Biochemist: The target is a ubiquitin-like domain-containing protein from Galdieria, or possibly one domain of it, and the binder is an antibody Fv.

Target: MGIPLTCQGEVQAPRKGASLYVELWVTDEFGNRARFKLKRRCPLWVLFEAYCSRRKLTGDMKFLFAGREVSPLDTPEVLNMSDVDSLIALPQHCLVV

Starting design: VH: QVQLVQSGAEVKKPGASVKVSCKASGYTLSSYFMHWVRQAPGQGLEWIGKINKYSGRTHFNQKFEDRATLTVDRSTSTVYMELSSLRSEDTAVYYCAKSGSGGLAYWGQGTTVTVSS VL: DIQMTQSPSSLSASVGDRVTITCRTSGNVGNKLAWYQQKPGKAPKLLIYNANNLADAVPSRFSGSGSGTDYTLTISSLQPEDFATYYCQHSGGGSGTFGGGTKVEIK

Where does the antibody sit?

Structural biologist: Against a helix bearing aromatic residues and a glutamate, and across neighbouring loops. Every structure and outcome here is a prediction, and none rests on measurement. H: and L: mark the antibody's heavy and light chains, each numbered sequentially, while target residues have no prefix.

Biochemist: The first trial is H:Ser31Tyr/H:Lys53Tyr. What do the original residues touch?

Structural biologist: H:Ser31, in CDR-H1, grazes Asp60 and Gln92, while H:Lys53, in CDR-H2, has no stable contact. The pair is predicted to be beneficial and gives us the working design, on which further edits are made. H:Tyr31 packs against Phe48, Glu49, Cys52 and Phe63, hydrogen-bonds to Glu49, and pairs its backbone with that of Met61. Neighbouring H:Tyr32 gives up its packing and its backbone bond to Asp60. The ring at H:31 probably fills a largely hydrophobic patch, though H:Tyr53, still without a partner, could contribute indirectly.

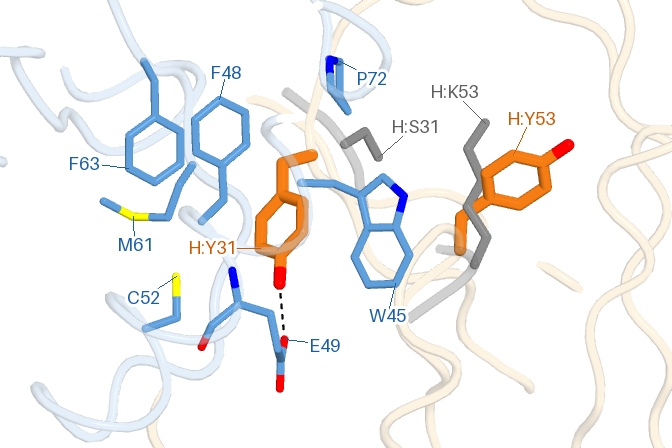
H:Ser31Tyr/H:Lys53Tyr with Phe48, Glu49 and Phe63, the old binder overlaid on the new pose, showing old side chains gray, new ones orange and target residues blue. The close-ups each come from a single predicted structure, whose polar contacts are dashed; the description keeps to bonds found in a majority of the models.

Biochemist: What about H:Tyr31Phe/H:Tyr54Leu/H:Ser99Asp?

Structural biologist: H:Tyr31 holds that patch, H:Tyr54 in CDR-H2 lies against Trp45, Pro72 and Leu73, and H:Ser99 in CDR-H3 hydrogen-bonds to Asp60. This combination is predicted to be strongly deleterious, and no reliable pose emerges. Losing a hydroxyl, losing an aromatic ring or putting an acid beside Asp60 could each be responsible.

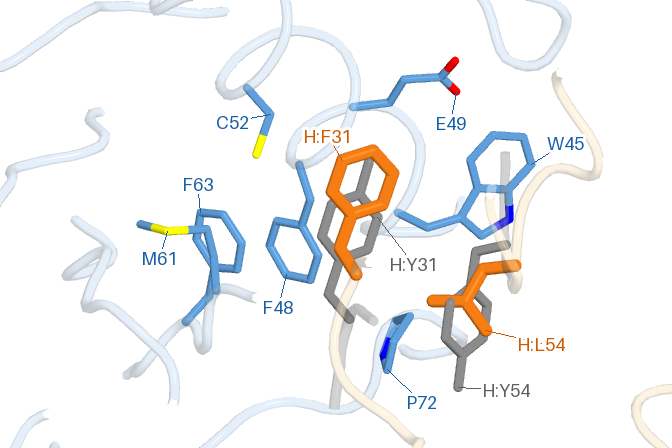
H:Tyr31Phe/H:Tyr54Leu with Trp45, Phe48, Glu49 and Pro72.

Biochemist: And H:Tyr54His/L:Gly94Phe?

Structural biologist: H:Tyr54 covers the Trp45 patch, and L:Gly94, in CDR-L3, just brushes Thr58. The predicted effect is strongly deleterious, leaving the antibody's placement uncertain. Histidine may cover the patch poorly, or phenylalanine may crowd the loop; this trial cannot separate them.

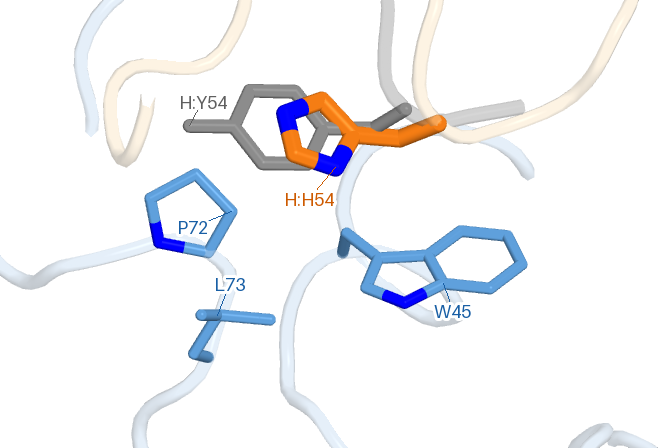
H:Tyr54His with Trp45, Pro72 and Leu73.

Biochemist: How does H:Leu29Arg/H:Tyr54His fare?

Structural biologist: H:Leu29, in CDR-H1, rests on Ser71, and H:Tyr54 on Trp45, Pro72 and Leu73. Together the edits are predicted to be deleterious. H:Arg29 forms a salt bridge with Asp74, while H:His54 keeps Trp45 and Pro72 but loses Leu73. Perhaps the new charge pair cannot repay the lost hydrophobic packing.

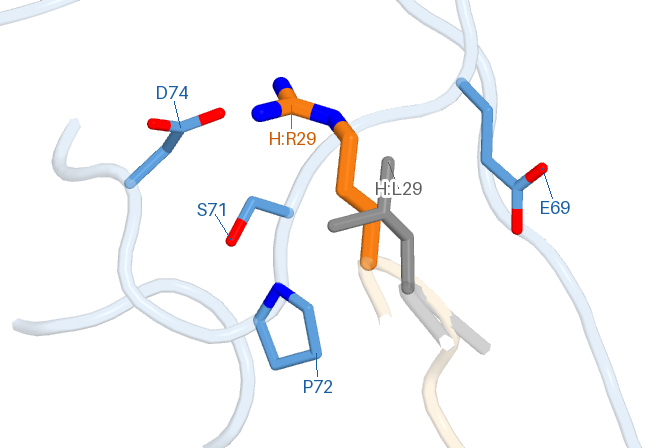
H:Leu29Arg with Glu69, Ser71 and Asp74.

Biochemist: What does L:Asn52Asp do?

Structural biologist: This CDR-L2 asparagine makes no lasting contact with the target. The edit is predicted to be neutral and is not kept. Aspartate finds no partner either, so its charge probably lies too far away to matter.

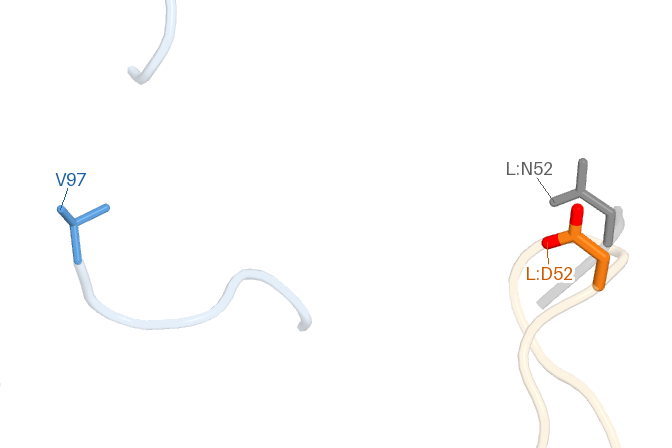
L:Asn52Asp with the target's Val97.

Biochemist: What happens with H:Ser55Asn/L:Gly94Asn?

Structural biologist: H:Ser55, in CDR-H2, nestles against Trp45 and Glu49 and hydrogen-bonds to the latter, while L:Gly94 skims Thr58. The pair is predicted to be strongly deleterious. There is no dependable pose to inspect, but asparagine may be too large for the serine's niche, and the light-chain edit could share the blame.

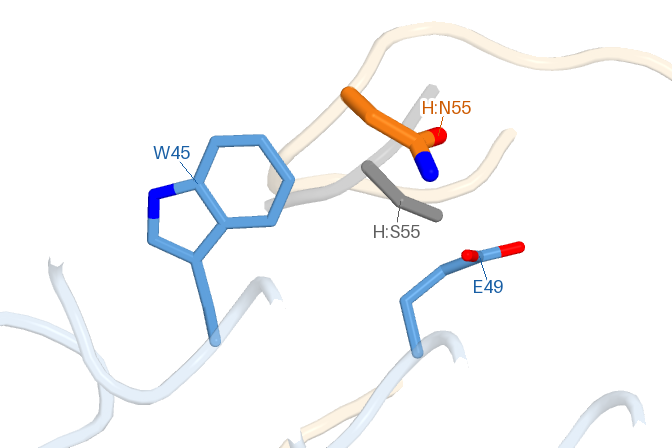
H:Ser55Asn with Trp45 and Glu49.

Biochemist: How about H:Lys50Val?

Structural biologist: H:Lys50, in CDR-H2, donates a hydrogen bond to the backbone of Thr58. Valine is predicted to be strongly deleterious here, and the complex can no longer be modelled with confidence. A short, nonpolar side chain cannot make that bond, which suggests that the lysine anchors this target loop.

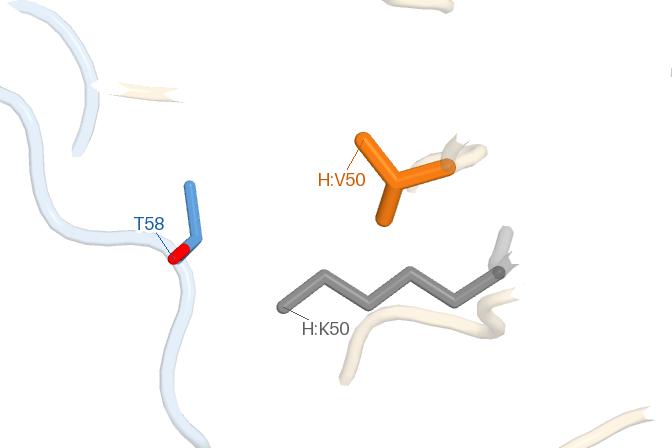
H:Lys50Val with Thr58.

Biochemist: And H:Ser55Leu alone?

Structural biologist: That replaces the serine tucked against Trp45 and bonded to Glu49. It is predicted to be strongly deleterious, with no trustworthy pose. Leucine adds bulk and removes the hydroxyl. Taken with the asparagine trial, this suggests a site that needs something small as well as polar.

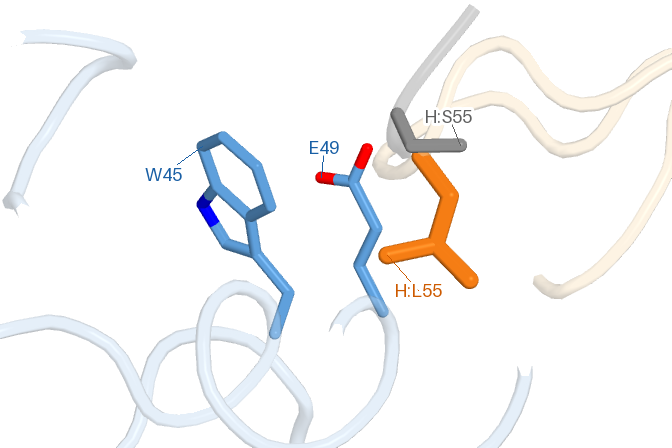
H:Ser55Leu with Trp45 and Glu49.

Biochemist: What comes of H:Tyr31Arg/H:Tyr54Lys?

Structural biologist: These tyrosines cover the patches around Phe48 and Trp45, respectively. Replacing both is predicted to be strongly deleterious, and no clear binding mode remains. Flexible, charged chains are probably poor substitutes for rings on such hydrophobic surfaces, even with Glu49 nearby, although the cost of each edit is unknown.

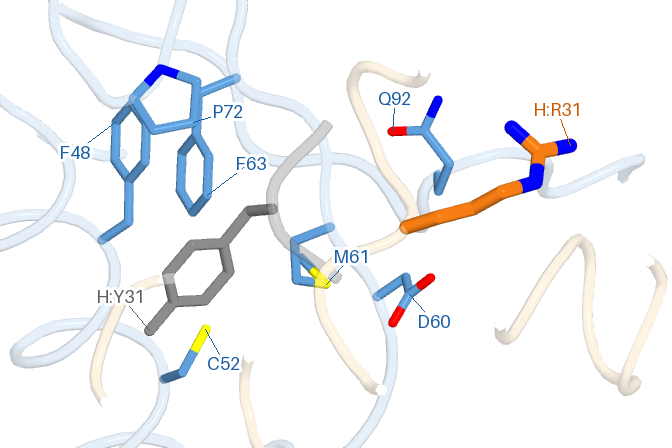
H:Tyr31Arg with Phe48, Asp60 and Phe63, the variant overlaid on the earlier design's pose.

Biochemist: What about the neighbouring position, with H:Tyr32Lys?

Structural biologist: In the working design, H:Tyr32 has only a glancing contact with Asp60. The edit is predicted to be deleterious. Lysine packs against both Asp60 and Gln92, so the contacts do not explain the result. The ring may help to shape CDR-H1.

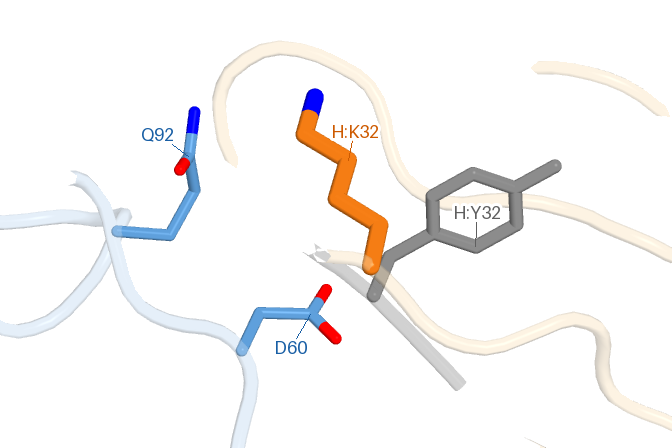
H:Tyr32Lys with Asp60 and Gln92.

Biochemist: How does L:Gly94Gln turn out?

Structural biologist: The glycine scarcely reaches Thr58. Glutamine is predicted to be beneficial and joins the working design. It packs against Thr58, and H:Tyr31 picks up Pro72, so the interface may sit more snugly. Since a side chain fits here, the earlier setbacks with phenylalanine and asparagine could reflect their shapes or their accompanying edits.

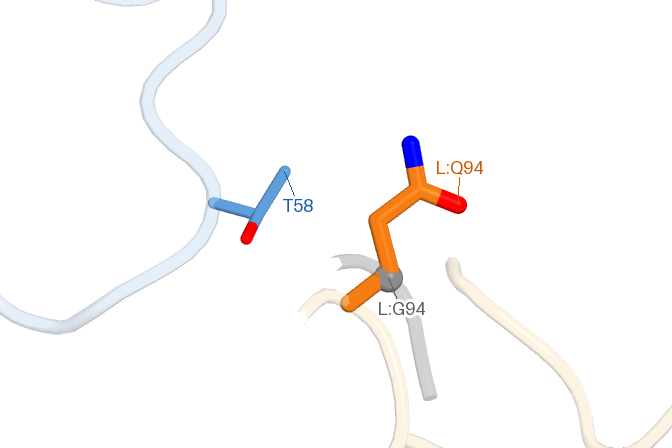
L:Gly94Gln with Thr58.

Biochemist: And H:Tyr32Arg/H:Ser99Ala/H:Gly100Trp?

Structural biologist: H:Tyr32 now leans on Asp60, H:Ser99 hydrogen-bonds to it, and H:Gly100, in CDR-H3, lightly touches Gln92. The trio is predicted to be strongly deleterious and yields no convincing pose. Alanine cannot keep the serine's bond, tryptophan may crowd the loop, and arginine may share lysine's drawback at H:32, but no single cause can be assigned.

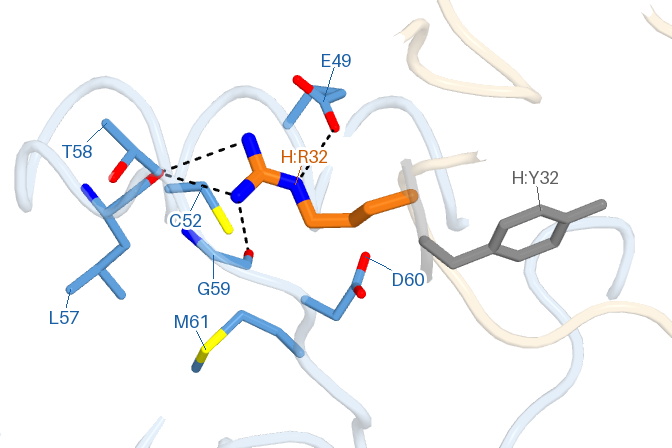
H:Tyr32Arg with Glu49, Thr58 and Asp60.

Biochemist: What does H:Phe33Tyr change?

Structural biologist: H:Phe33, in CDR-H1, lies over Thr58 and Gly59, and its backbone hydrogen-bonds to Asp60. The added hydroxyl is predicted to be beneficial, so the edit is carried forward. Tyrosine keeps the same contacts, while H:Arg57 gains packing against Ser53. A small shift in fit may be responsible, as the ring's own contacts offer no explanation.

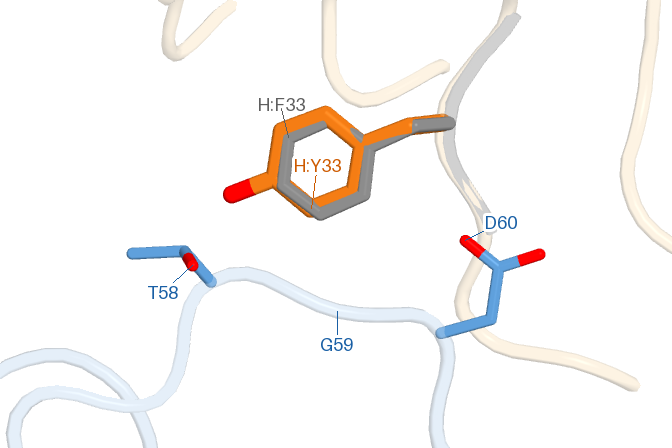
H:Phe33Tyr with Thr58, Gly59 and Asp60.

Biochemist: What happens with H:Tyr33Phe/H:Asn52Arg/L:Gly96Asp?

Structural biologist: H:Tyr33 holds the stretch from Thr58 to Asp60, whereas H:Asn52 in CDR-H2 and L:Gly96 in CDR-L3 have no consistent partners. The set is predicted to be beneficial and enters the working design. The restored phenylalanine keeps the same contacts, and L:Asp96 makes no steady ones. H:Arg52 forms a salt bridge with Glu49 and a hydrogen bond to the Gly59 backbone.

Elsewhere, L:Asn50 packs against His93 and hydrogen-bonds to it, and the L:Gly92 backbone bonds to Thr58. In exchange, H:Tyr31 loses its bond to the Glu49 backbone, H:Tyr32 its packing on Asp60, and H:Arg57 its packing on Ser53. The new arginine, linking helix and loop, plausibly drives the gain, but no trial isolates it.

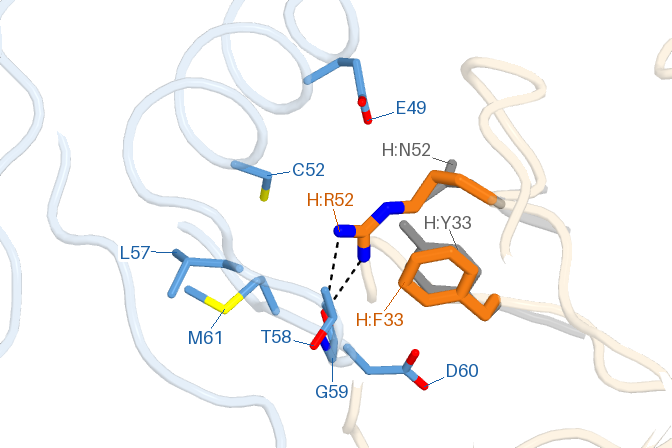
H:Tyr33Phe/H:Asn52Arg with Glu49, Thr58, Gly59 and Asp60.

Biochemist: How about L:Gly92Tyr?

Structural biologist: This CDR-L3 glycine makes that backbone bond to Thr58. The swap is predicted to be neutral, so the working design stands. Tyrosine has no stable contact, but L:Gln94 regains packing against Thr58, which may offset the lost bond.

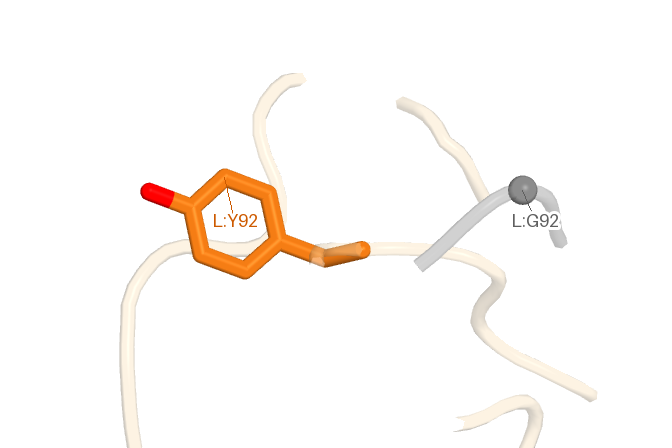
L:Gly92Tyr, the old binder overlaid on the new pose, with no target residue near enough to draw.

Biochemist: Which design comes out best overall?

Structural biologist: The one carrying H:Ser31Tyr/H:Asn52Arg/H:Lys53Tyr/L:Gly94Gln/L:Gly96Asp. Against the start, these edits are predicted to be strongly beneficial, and the interface is modelled with confidence.

Final design: VH: QVQLVQSGAEVKKPGASVKVSCKASGYTLSYYFMHWVRQAPGQGLEWIGKIRYYSGRTHFNQKFEDRATLTVDRSTSTVYMELSSLRSEDTAVYYCAKSGSGGLAYWGQGTTVTVSS VL: DIQMTQSPSSLSASVGDRVTITCRTSGNVGNKLAWYQQKPGKAPKLLIYNANNLADAVPSRFSGSGSGTDYTLTISSLQPEDFATYYCQHSGGQSDTFGGGTKVEIK

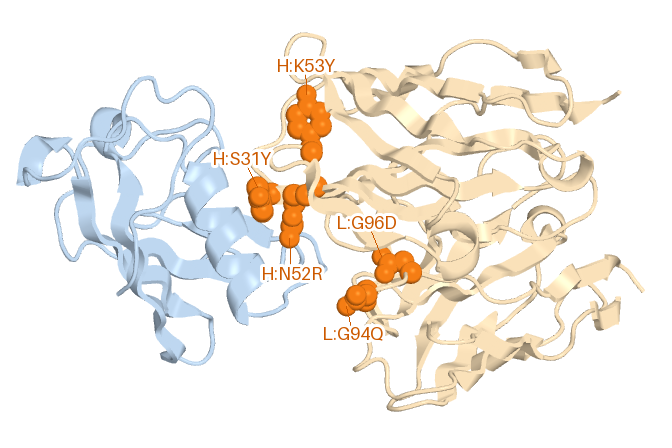
The whole final complex, with the target pale blue, the binder pale orange and side chains that differ from the start as orange spheres.

Biochemist: So what does this target want from a binder?

Structural biologist: The predictions favor tyrosine on its hydrophobic patches: at H:31 against Phe48, Cys52 and Phe63, and at H:54 against Trp45, Pro72 and Leu73. Around Glu49, they favor a small hydrogen-bonding residue, H:Ser55, alongside the positive charges of H:Arg52 and H:Arg57. The loop from Thr58 to Asp60 is best served by an aromatic ring at H:33, hydrogen bonds from H:Lys50, H:Ser99 and the CDR-L3 backbone, and glutamine rather than glycine at L:94.

They argue against bulk at H:55, a short nonpolar residue at H:50 and positive charge at H:32. Replacing the tyrosines at H:31 and H:54 or the serine at H:99 also looks costly, although that evidence comes only from combined edits.